The target is a family A glycosyl transferase from Cyanophyceae.

Target sequence: MPKVTVVIPAYNAMQFLPETVESVLAQTFSDLELLIVNDGSSDNIVQWANNITDERVKLISQENQGVSAARNTGIMQSNGEYLAFLDADDLWKPTKLEKQILRFEEYPEAGLVYTWTHLVDTFAKPINRVLASRLEGNVWKQILVANMIGNGSSAMVRRSCFQTVGLFDPELSGAADRDMWIRIAVHYPFAVVKEPLTLWRQHTNSMSKKRQEMVKDLRRTIDKNFQSVSFDLLYLQNRSYSYMNLYQAWNSIDEGNIEEAIYFRQQAYRNYPQICLTNNYIRLSLAILLIRFFGTNGYDGMRSLTRFLRWQFLNLVR

Starting binder: SFFRFFFLSRDEMLDLIEEVYDDANNSFSYDLEAVEELDELKERLEKGNANEKGARFALFLFLFFD

Predicted starting complex, target first:
């Protein structure tokens, strides 16, 4: 029986899937099975998978039912003590699984171990942005407010968690991972490997449409998860909406869409006015101001100068 | 206030580093160099191996410009 089951849900993903699969097969931790769940694709995934000689790989085909259903098929067909999920367009560094297993050994009560995530472009080149949460232990209140894990490709989950909390919600898509992590956090501590071992591919086309759908899914997830929260904690729901909008504002900055960034900042304030006192909101407001005065290129240049000056002051520390 | 940064104690600087970590804990992304630099700054402050004037200026730049 393998130690780890890797689940890749795949739907018309052959542009990136071979590279994604290679990142699993190249792991330094070799005691794994890889389940590729073909969710009714119309591309050549079946023909491609028939040519894979690595005996750890299995293709499971189903009619299109969405990412949650595909992940659930992987869970139900899995034999590993741990489950690791990898979206079909993301990548893992070679030591990801090894270091997550070691982290579980250090923290045996943990239900979930995540890694830092490095954002990469469509060619898997670093964008030089890292999701680097340090949260461990009882993270339930924190993950209700903001998803410190950040994406669906980072987590390794102890199999017994699914017996306690159930499966992914098929009514959710882009935020289905956050919903699952919140449910696990009710019962199990989390731990982190503080290395950017997960590579999250950023796609340049149709980001506004994907963002609208993601915001809708995130809101449904937040609403679902607060249905069972005690009355004295319901105040966190508006805070959750606020951080969701603040995150989207920064994504708009990265895309060069300052008008959208202003909109999302306004929504974050309307949800939770005290957000304007946070460093995140203040920095966003400064970024918007600098882009309006100097343009995106001017803002990027000022950030480069800031990094240089910071490096100089850190040399004084050293 | 801005002038207060020039007089922060070591413990106050460590508290501000935790505020920067809090942004990351709430899904805010940083560049990788900034994350590594902040970790190095924290470690040196904890061990007492830091030039405190340089640390104050670096931390100001973290909080407002990156």
């Amino acid at each position: 029986m393998p130690k780890v089951t890797v689940v890749i849900p795949a739907y018309n993903a052959m542009q990136f899937l071979p590279e994604t699969v290679e990142s699993v097969l190249a792991q330094t931790f070799s005691d794994l099975e890889l389940l590729i769940v073909n969710d009714g694709s119309s591309d050549n995934i079946v023909q491609w998978a028939n040519n894979i000689t690595d005996e750890r790989v299995k293709l499971i085909s189903q009619e299109n039912q969405g990412v949650s259903a595909a992940r659930n098929t992987g869970i139900m067909q899995s034999n590993g003590e741990y489950l690791a999920f990898l979206d079909a367009d993301d990548l893992w560094k070679p030591t990801k699984l090894e270091k997550q297993i070691l982290r579980f050994e250090e923290y045996p009560e943990a239900g979930l171990v995540y890694t830092w995530t490095h954002l990469v472009d469509t060619f898997a080149k670093p964008i030089n942005r890292v999701l680097a949460s340090r949260l461990e232990g009882n993270v339930w209140k924190q993950i209700l407010v903001a998803n410190m894990i950040g994406n669906g490709s980072s987590a390794m989950v102890r199999r017994s968690c699914f017996q306690t909390v159930g499966l992914f919600d098929p009514e959710l898509s882009g935020a289905a991972d956050r919903d699952m992590w919140i449910r696990i956090a009710v019962h199990y501590p989390f731990a982190v490997v503080k290395e950017p071992l997960t590579l999250w591919r950023q796609h340049t086309n149709s980001m506004s449409k994907k963002r609208q759908e993601m915001v809708k899914d995130l809101r449904r997830t937040i609403d679902k998860n607060f249905q069972s929260v005690s009355f004295d904690l319901l105040y966190l729901q508006n805070r959750s909406y606020s951080y969701m909008n603040l995150y989207q504002a920064w994504n708009s900055i990265d895309e060069g869409n300052i008008e959208e960034a202003i909109y999302f900042r306004q929504q974050a304030y309307r949800n939770y006015p005290q957000i304007c006192l946070t460093n995140n909101y203040i920095r966003l407001s400064l970024a918007i101001l600098l882009i309006r005065f100097f343009g995106t290129n001017g803002y990027d240049g000022m950030r480069s100068l800031t990094r240089f000056l910071r490096w100089q002051f850190l040399n004084l520390v050293r | 206030s801005f002038f207060r940064f020039f007089f922060l104690s070591r413990d106050e600087m460590l508290d501000l580093i935790e505020e920067v970590y809090d942004d990351a804990n709430n899904s805010f992304s940083y560049d990788l160099e900034a994350v590594e630099e902040l970790d190095e700054l924290k470690e040196r402050l904890e061990k007492g191996n830091a030039n405190e004037k340089g640390a104050r200026f670096a931390l100001f730049l973290f909080l407002f410009f990156d």

All structures and binding changes here are computed, not measured.

## Candidate 1: N25S/D31S

Swapped into the starting binder, N25S/D31S does not alter predicted binding. Ser25 gives up hydrogen bonds to target Ser133 and the Arg134 backbone but finds one to Asn280, which may compensate. Ser31 stays against target Asn128 without the aspartate's salt bridge to Arg307. The starting binder remains the current lead.

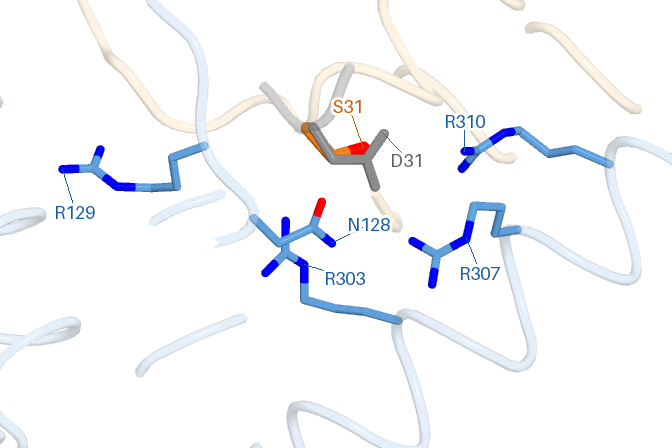
D31S near target Asn128 and Arg307, with the old side chain gray, the new one orange and target residues blue. Here and below, any dashes link polar atoms that lie close in one sampled model; only those that persist from model to model count as bonds in the text.

## Candidate 2: E19D/D23Y

When introduced into the current lead, E19D/D23Y has little effect on modelled binding. Binder Glu19 only grazes target Asn279, so shortening it costs little contact. Tyr23 replaces a salt bridge to target Arg283 with packing against Asn280 and Arg283, apparently an even trade. Neither edit is kept.

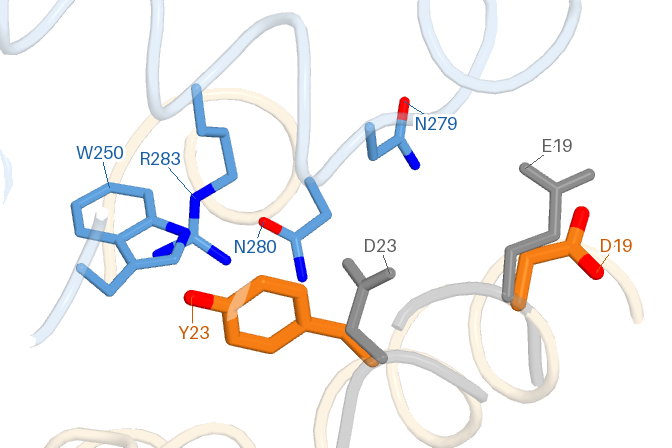
E19D/D23Y with target Trp250, Asn279, Asn280 and Arg283.

## Candidate 3: Y30F/L63A

Y30F/L63A is worth a look, because it trims two side chains without moving predicted binding. Phe30 lacks the hydroxyl that bonds to target Arg283 but keeps its backbone hydrogen bond with Val130. Binder position 63 hardly reaches the target as either leucine or alanine. The current lead stands.

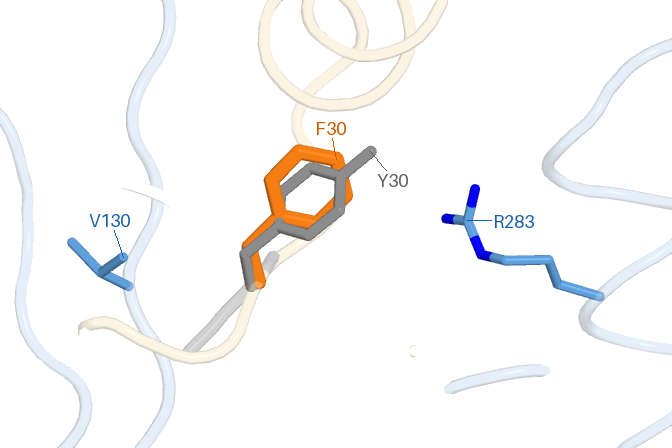
Y30F beside target Val130 and Arg283.

## Candidate 4: L32K/V35I

If L32K/V35I is made, binding is expected to be comparable. Lys32 still rests on target Val130, plausibly through its long aliphatic stem, and adds contact with His118 and a backbone hydrogen bond with Asn128. Ile35 keeps target Trp116 and exchanges Ala132 for Val130. The pair is set aside.

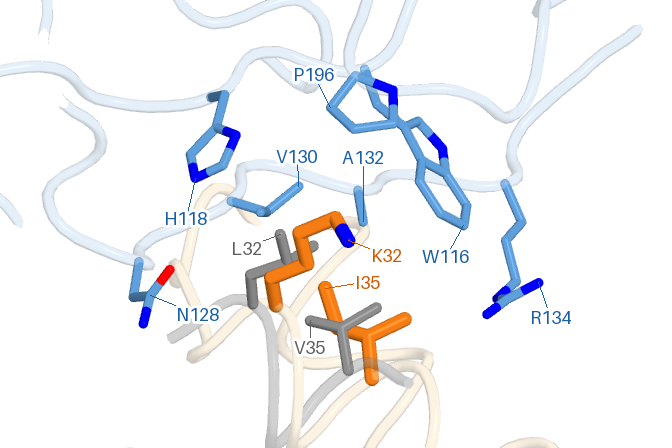
L32K/V35I among target Trp116, His118, Asn128, Val130 and Ala132.

## Candidate 5: Y21D/F65K

Swapped into the current lead, Y21D/F65K impairs predicted binding and is dropped. Binder Tyr21 normally lies against target Arg134, and binder Phe65 against target Leu286 and Thr306. Replacing both rings with charged groups may sacrifice that packing, but the complex cannot be modelled reliably, and neither edit can be blamed alone.

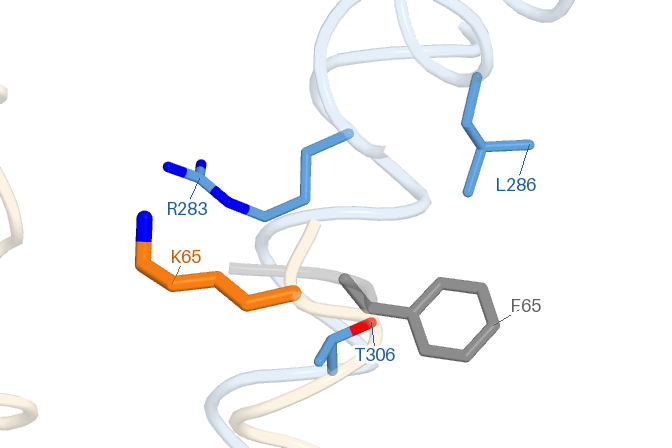
F65K with target Arg283, Leu286 and Thr306.

## Candidate 6: D39W/N51M

When introduced into the current lead, D39W/N51M weakens computed binding. The edits remove binder Asp39, which forms a salt bridge with target Arg134, and binder Asn51, which sits against target Leu316 and Val317. Losing the charge pair is a plausible cost, although there is no dependable placement of this variant to show it. Both edits are discarded.

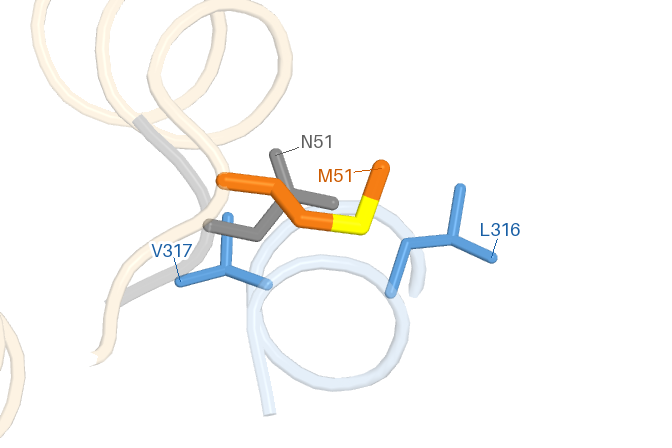
N51M beside target Leu316 and Val317.

## Candidate 7: S27G/S29E

S27G/S29E merits a look, because it improves predicted binding. In this binder loop, Glu29 turns a hydrogen bond with target Arg129 into a salt bridge and reaches Leu119 and Leu131. Those gains may outweigh the nearby negative charge of target Asp254. Gly27 loses serine's hydrogen bond to the backbone of target Asn147, but could let the loop bend more freely. The two share the credit, and this candidate becomes the current lead.

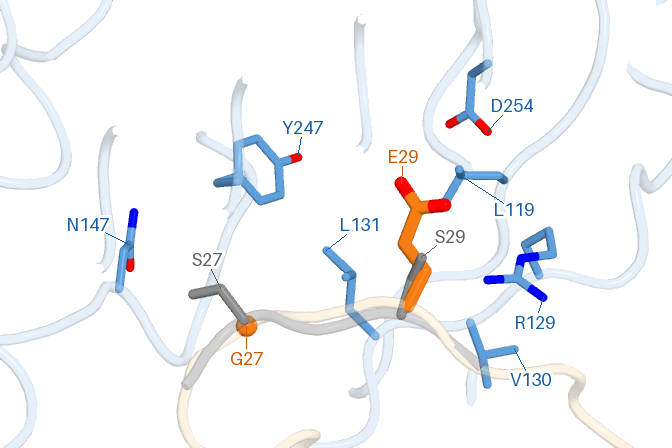
S27G/S29E with target Leu119, Arg129, Leu131, Asn147 and Asp254.

## Candidate 8: F65V

If F65V is made, binding is predicted to stay similar. Near the binder's C terminus, valine keeps contact with target Thr306 and trades Leu286 for Arg303. This suggests that the position does not need an aromatic ring. The current lead retains Phe65.

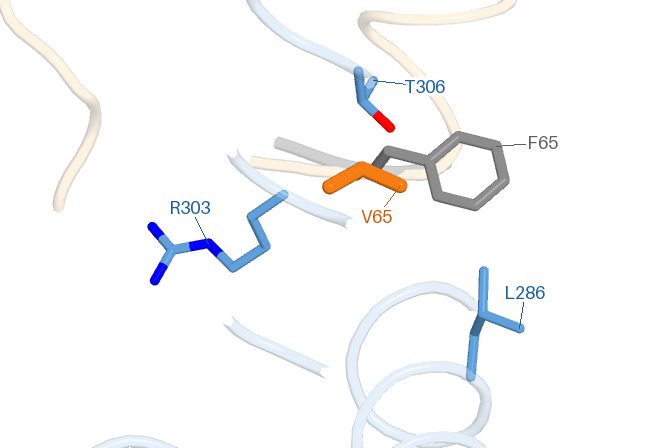
F65V near target Leu286, Arg303 and Thr306.

## Candidate 9: G54I/F62Q

Swapped into the current lead, G54I/F62Q leaves modelled binding about the same. In the binder's fourth helix, Ile54 fills space against target Phe313, Leu316 and Val317, while Gln62 adds a hydrogen bond to target Arg310. Binder Leu41 and Asn51 lose contacts with the same Leu316 and Val317 patch, perhaps cancelling the gain. Neither edit is carried forward.

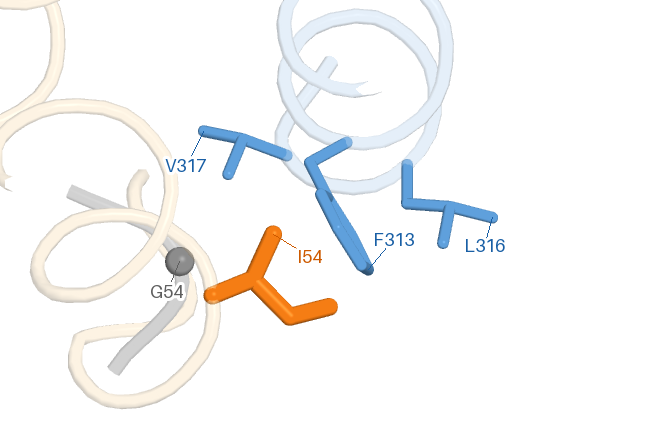
G54I with target Phe313, Leu316 and Val317.

## Candidate 10: N25W

When introduced into the current lead, N25W impairs predicted binding and is not kept. Asn25, in the binder's second helix, hydrogen-bonds to target Ser133 and the Arg134 backbone. Tryptophan loses both bonds, instead lying across target Leu135, Gln142, Val145 and Ala146 and making a backbone bond with Met148. The wider contact seems a poor substitute for a compact polar fit.

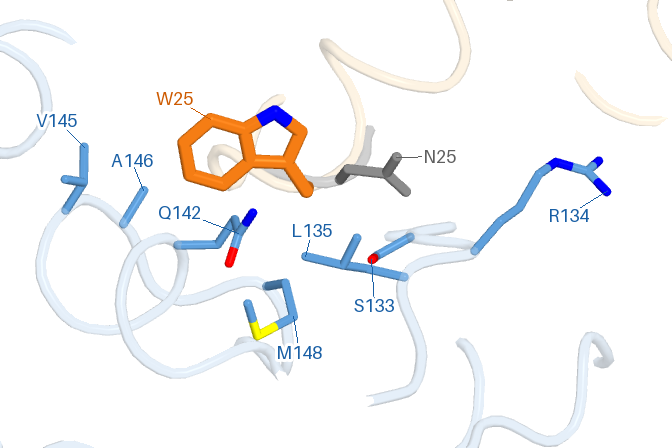
N25W among target Ser133, Arg134, Leu135, Gln142, Val145, Ala146 and Met148.

## Candidate 11: N25I

N25I is worth a look, because it sharply reduces predicted binding. Isoleucine's branched, nonpolar side chain cannot reproduce asparagine's hydrogen bonds to target Ser133 and Arg134. No trustworthy bound structure emerges, so the cause is uncertain, but the tolerated serine and disfavored tryptophan also point to a preference for small polar residues. The current lead keeps Asn25.

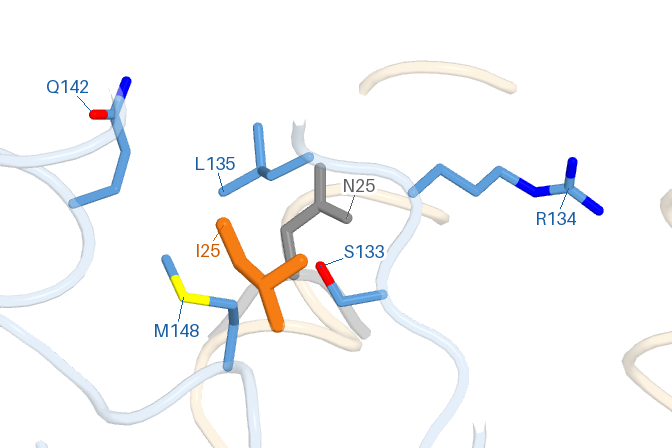
N25I near target Ser133, Arg134 and Leu135.

## Candidate 12: D23W

If D23W is made, comparable binding is expected. Binder Asp23 has a hydrogen bond to target Asn280 and a salt bridge with Arg283, whereas tryptophan leans on both and on Trp250. Binder Tyr30 also loses its bond to target Arg283. As with tyrosine at position 23, aromatic packing appears to make up for lost polar contacts. The edit is not adopted.

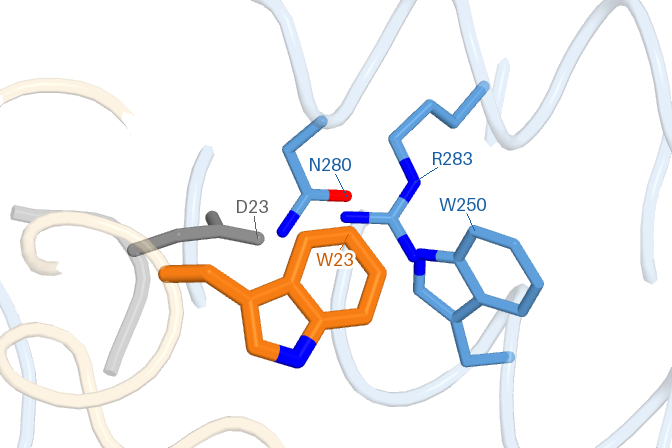
D23W with target Trp250, Asn280 and Arg283.

## Candidate 13: L16Y/A24M

Swapped into the current lead, L16Y/A24M greatly boosts predicted binding. Both sites lie in the binder's second helix. Leu16 has no consistent partner, while Tyr16 reaches target Asn279 with a hydrogen bond. Met24 settles against target Ala132, which alanine only brushes, and binder Phe64 gains contact with target Leu286. The longer side chains probably close gaps at the interface, though their separate contributions are unknown. This becomes the current lead.

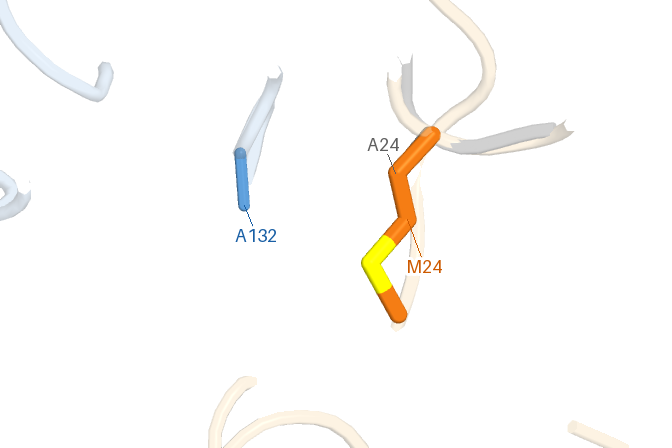
A24M beside target Ala132.

## Candidate 14: F65P

When introduced into the current lead, F65P improves computed binding and is carried forward. Binder Phe65, by now resting on target Leu290 and Thr306, gives way to a proline against target Ala287 and Tyr299. Since valine is neutral here in an earlier lead, proline's backbone constraint may matter more than its size.

Distant contacts shift too: binder Asp23 gains target Asn279 but loses its Arg283 salt bridge, and binder Met24 leaves target Ala132. These mixed changes do not fully explain the gain.

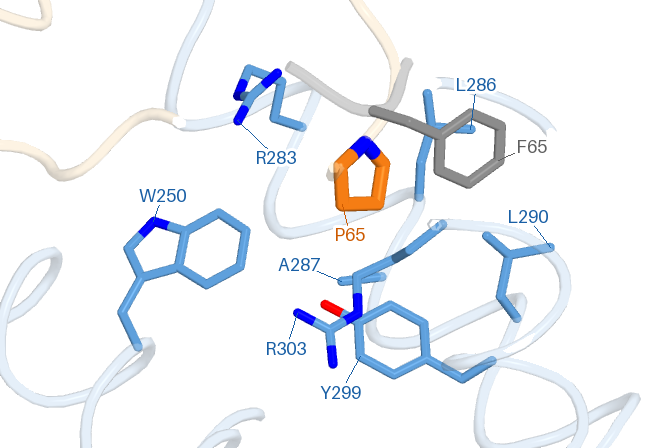
F65P with target Leu286, Ala287, Leu290 and Tyr299.

## Candidate 15: N25D/F62Y

N25D/F62Y deserves a look, because it adds a charge and a hydroxyl without moving predicted binding. Asp25, close to asparagine in shape, preserves the hydrogen bonds to target Ser133 and Arg134. Tyr62 lies against target Arg310 just as phenylalanine does. The current lead is unchanged.

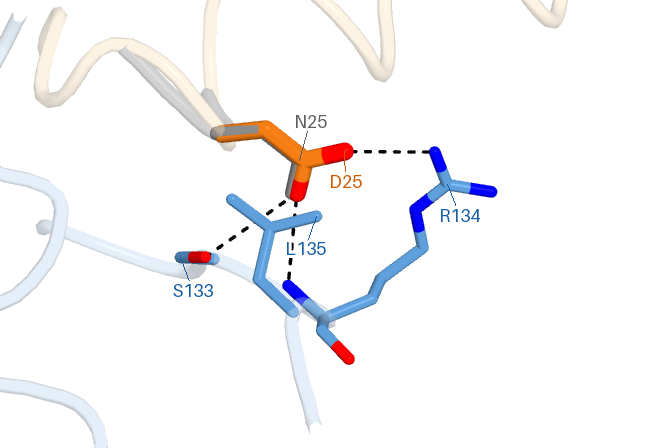
N25D beside target Ser133, Arg134 and Leu135.

## What the predictions favor

The best design is candidate 14, which carries L16Y/A24M/S27G/S29E/F65P and is predicted to bind far better than the starting binder.

Final sequence: SFFRFFFLSRDEMLDYIEEVYDDMNNGFEYDLEAVEELDELKERLEKGNANEKGARFALFLFLFPD

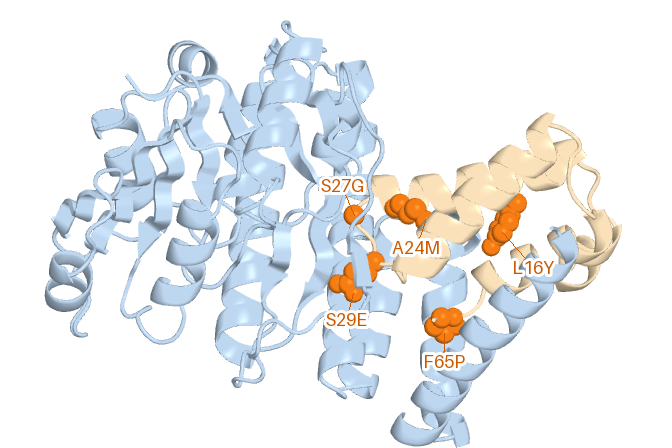
The final complex, with the target pale blue, the binder pale orange and side chains that differ from the start as orange spheres.

The modelled site is rich in arginine, and the binder meets it with acids: Glu29, Glu37, Asp39 and Glu40 pair with target Arg129, Arg310, Arg134 and Arg318, respectively, and binder Asp66 adds further salt bridges. Binder Phe28 sits among target Tyr243, Tyr247 and Trp250, while binder Leu41, Phe57 and Leu61 cover the hydrophobic stretch around target Phe313 and Leu314. Most of these positions are not varied, so their importance is inferred from structure.

On the binder, the predictions favor a small polar residue at 25, Tyr16 together with Met24, Gly27 together with Glu29, and proline at 65. Position 23 accepts acidic or aromatic side chains, and 30, 32, 35 and 62 tolerate the replacements tried. The predictions argue against bulky or nonpolar residues at 25, against charging both 21 and 65 as in Y21D/F65K, and against replacing Asp39 and Asn51 together with larger hydrophobic residues.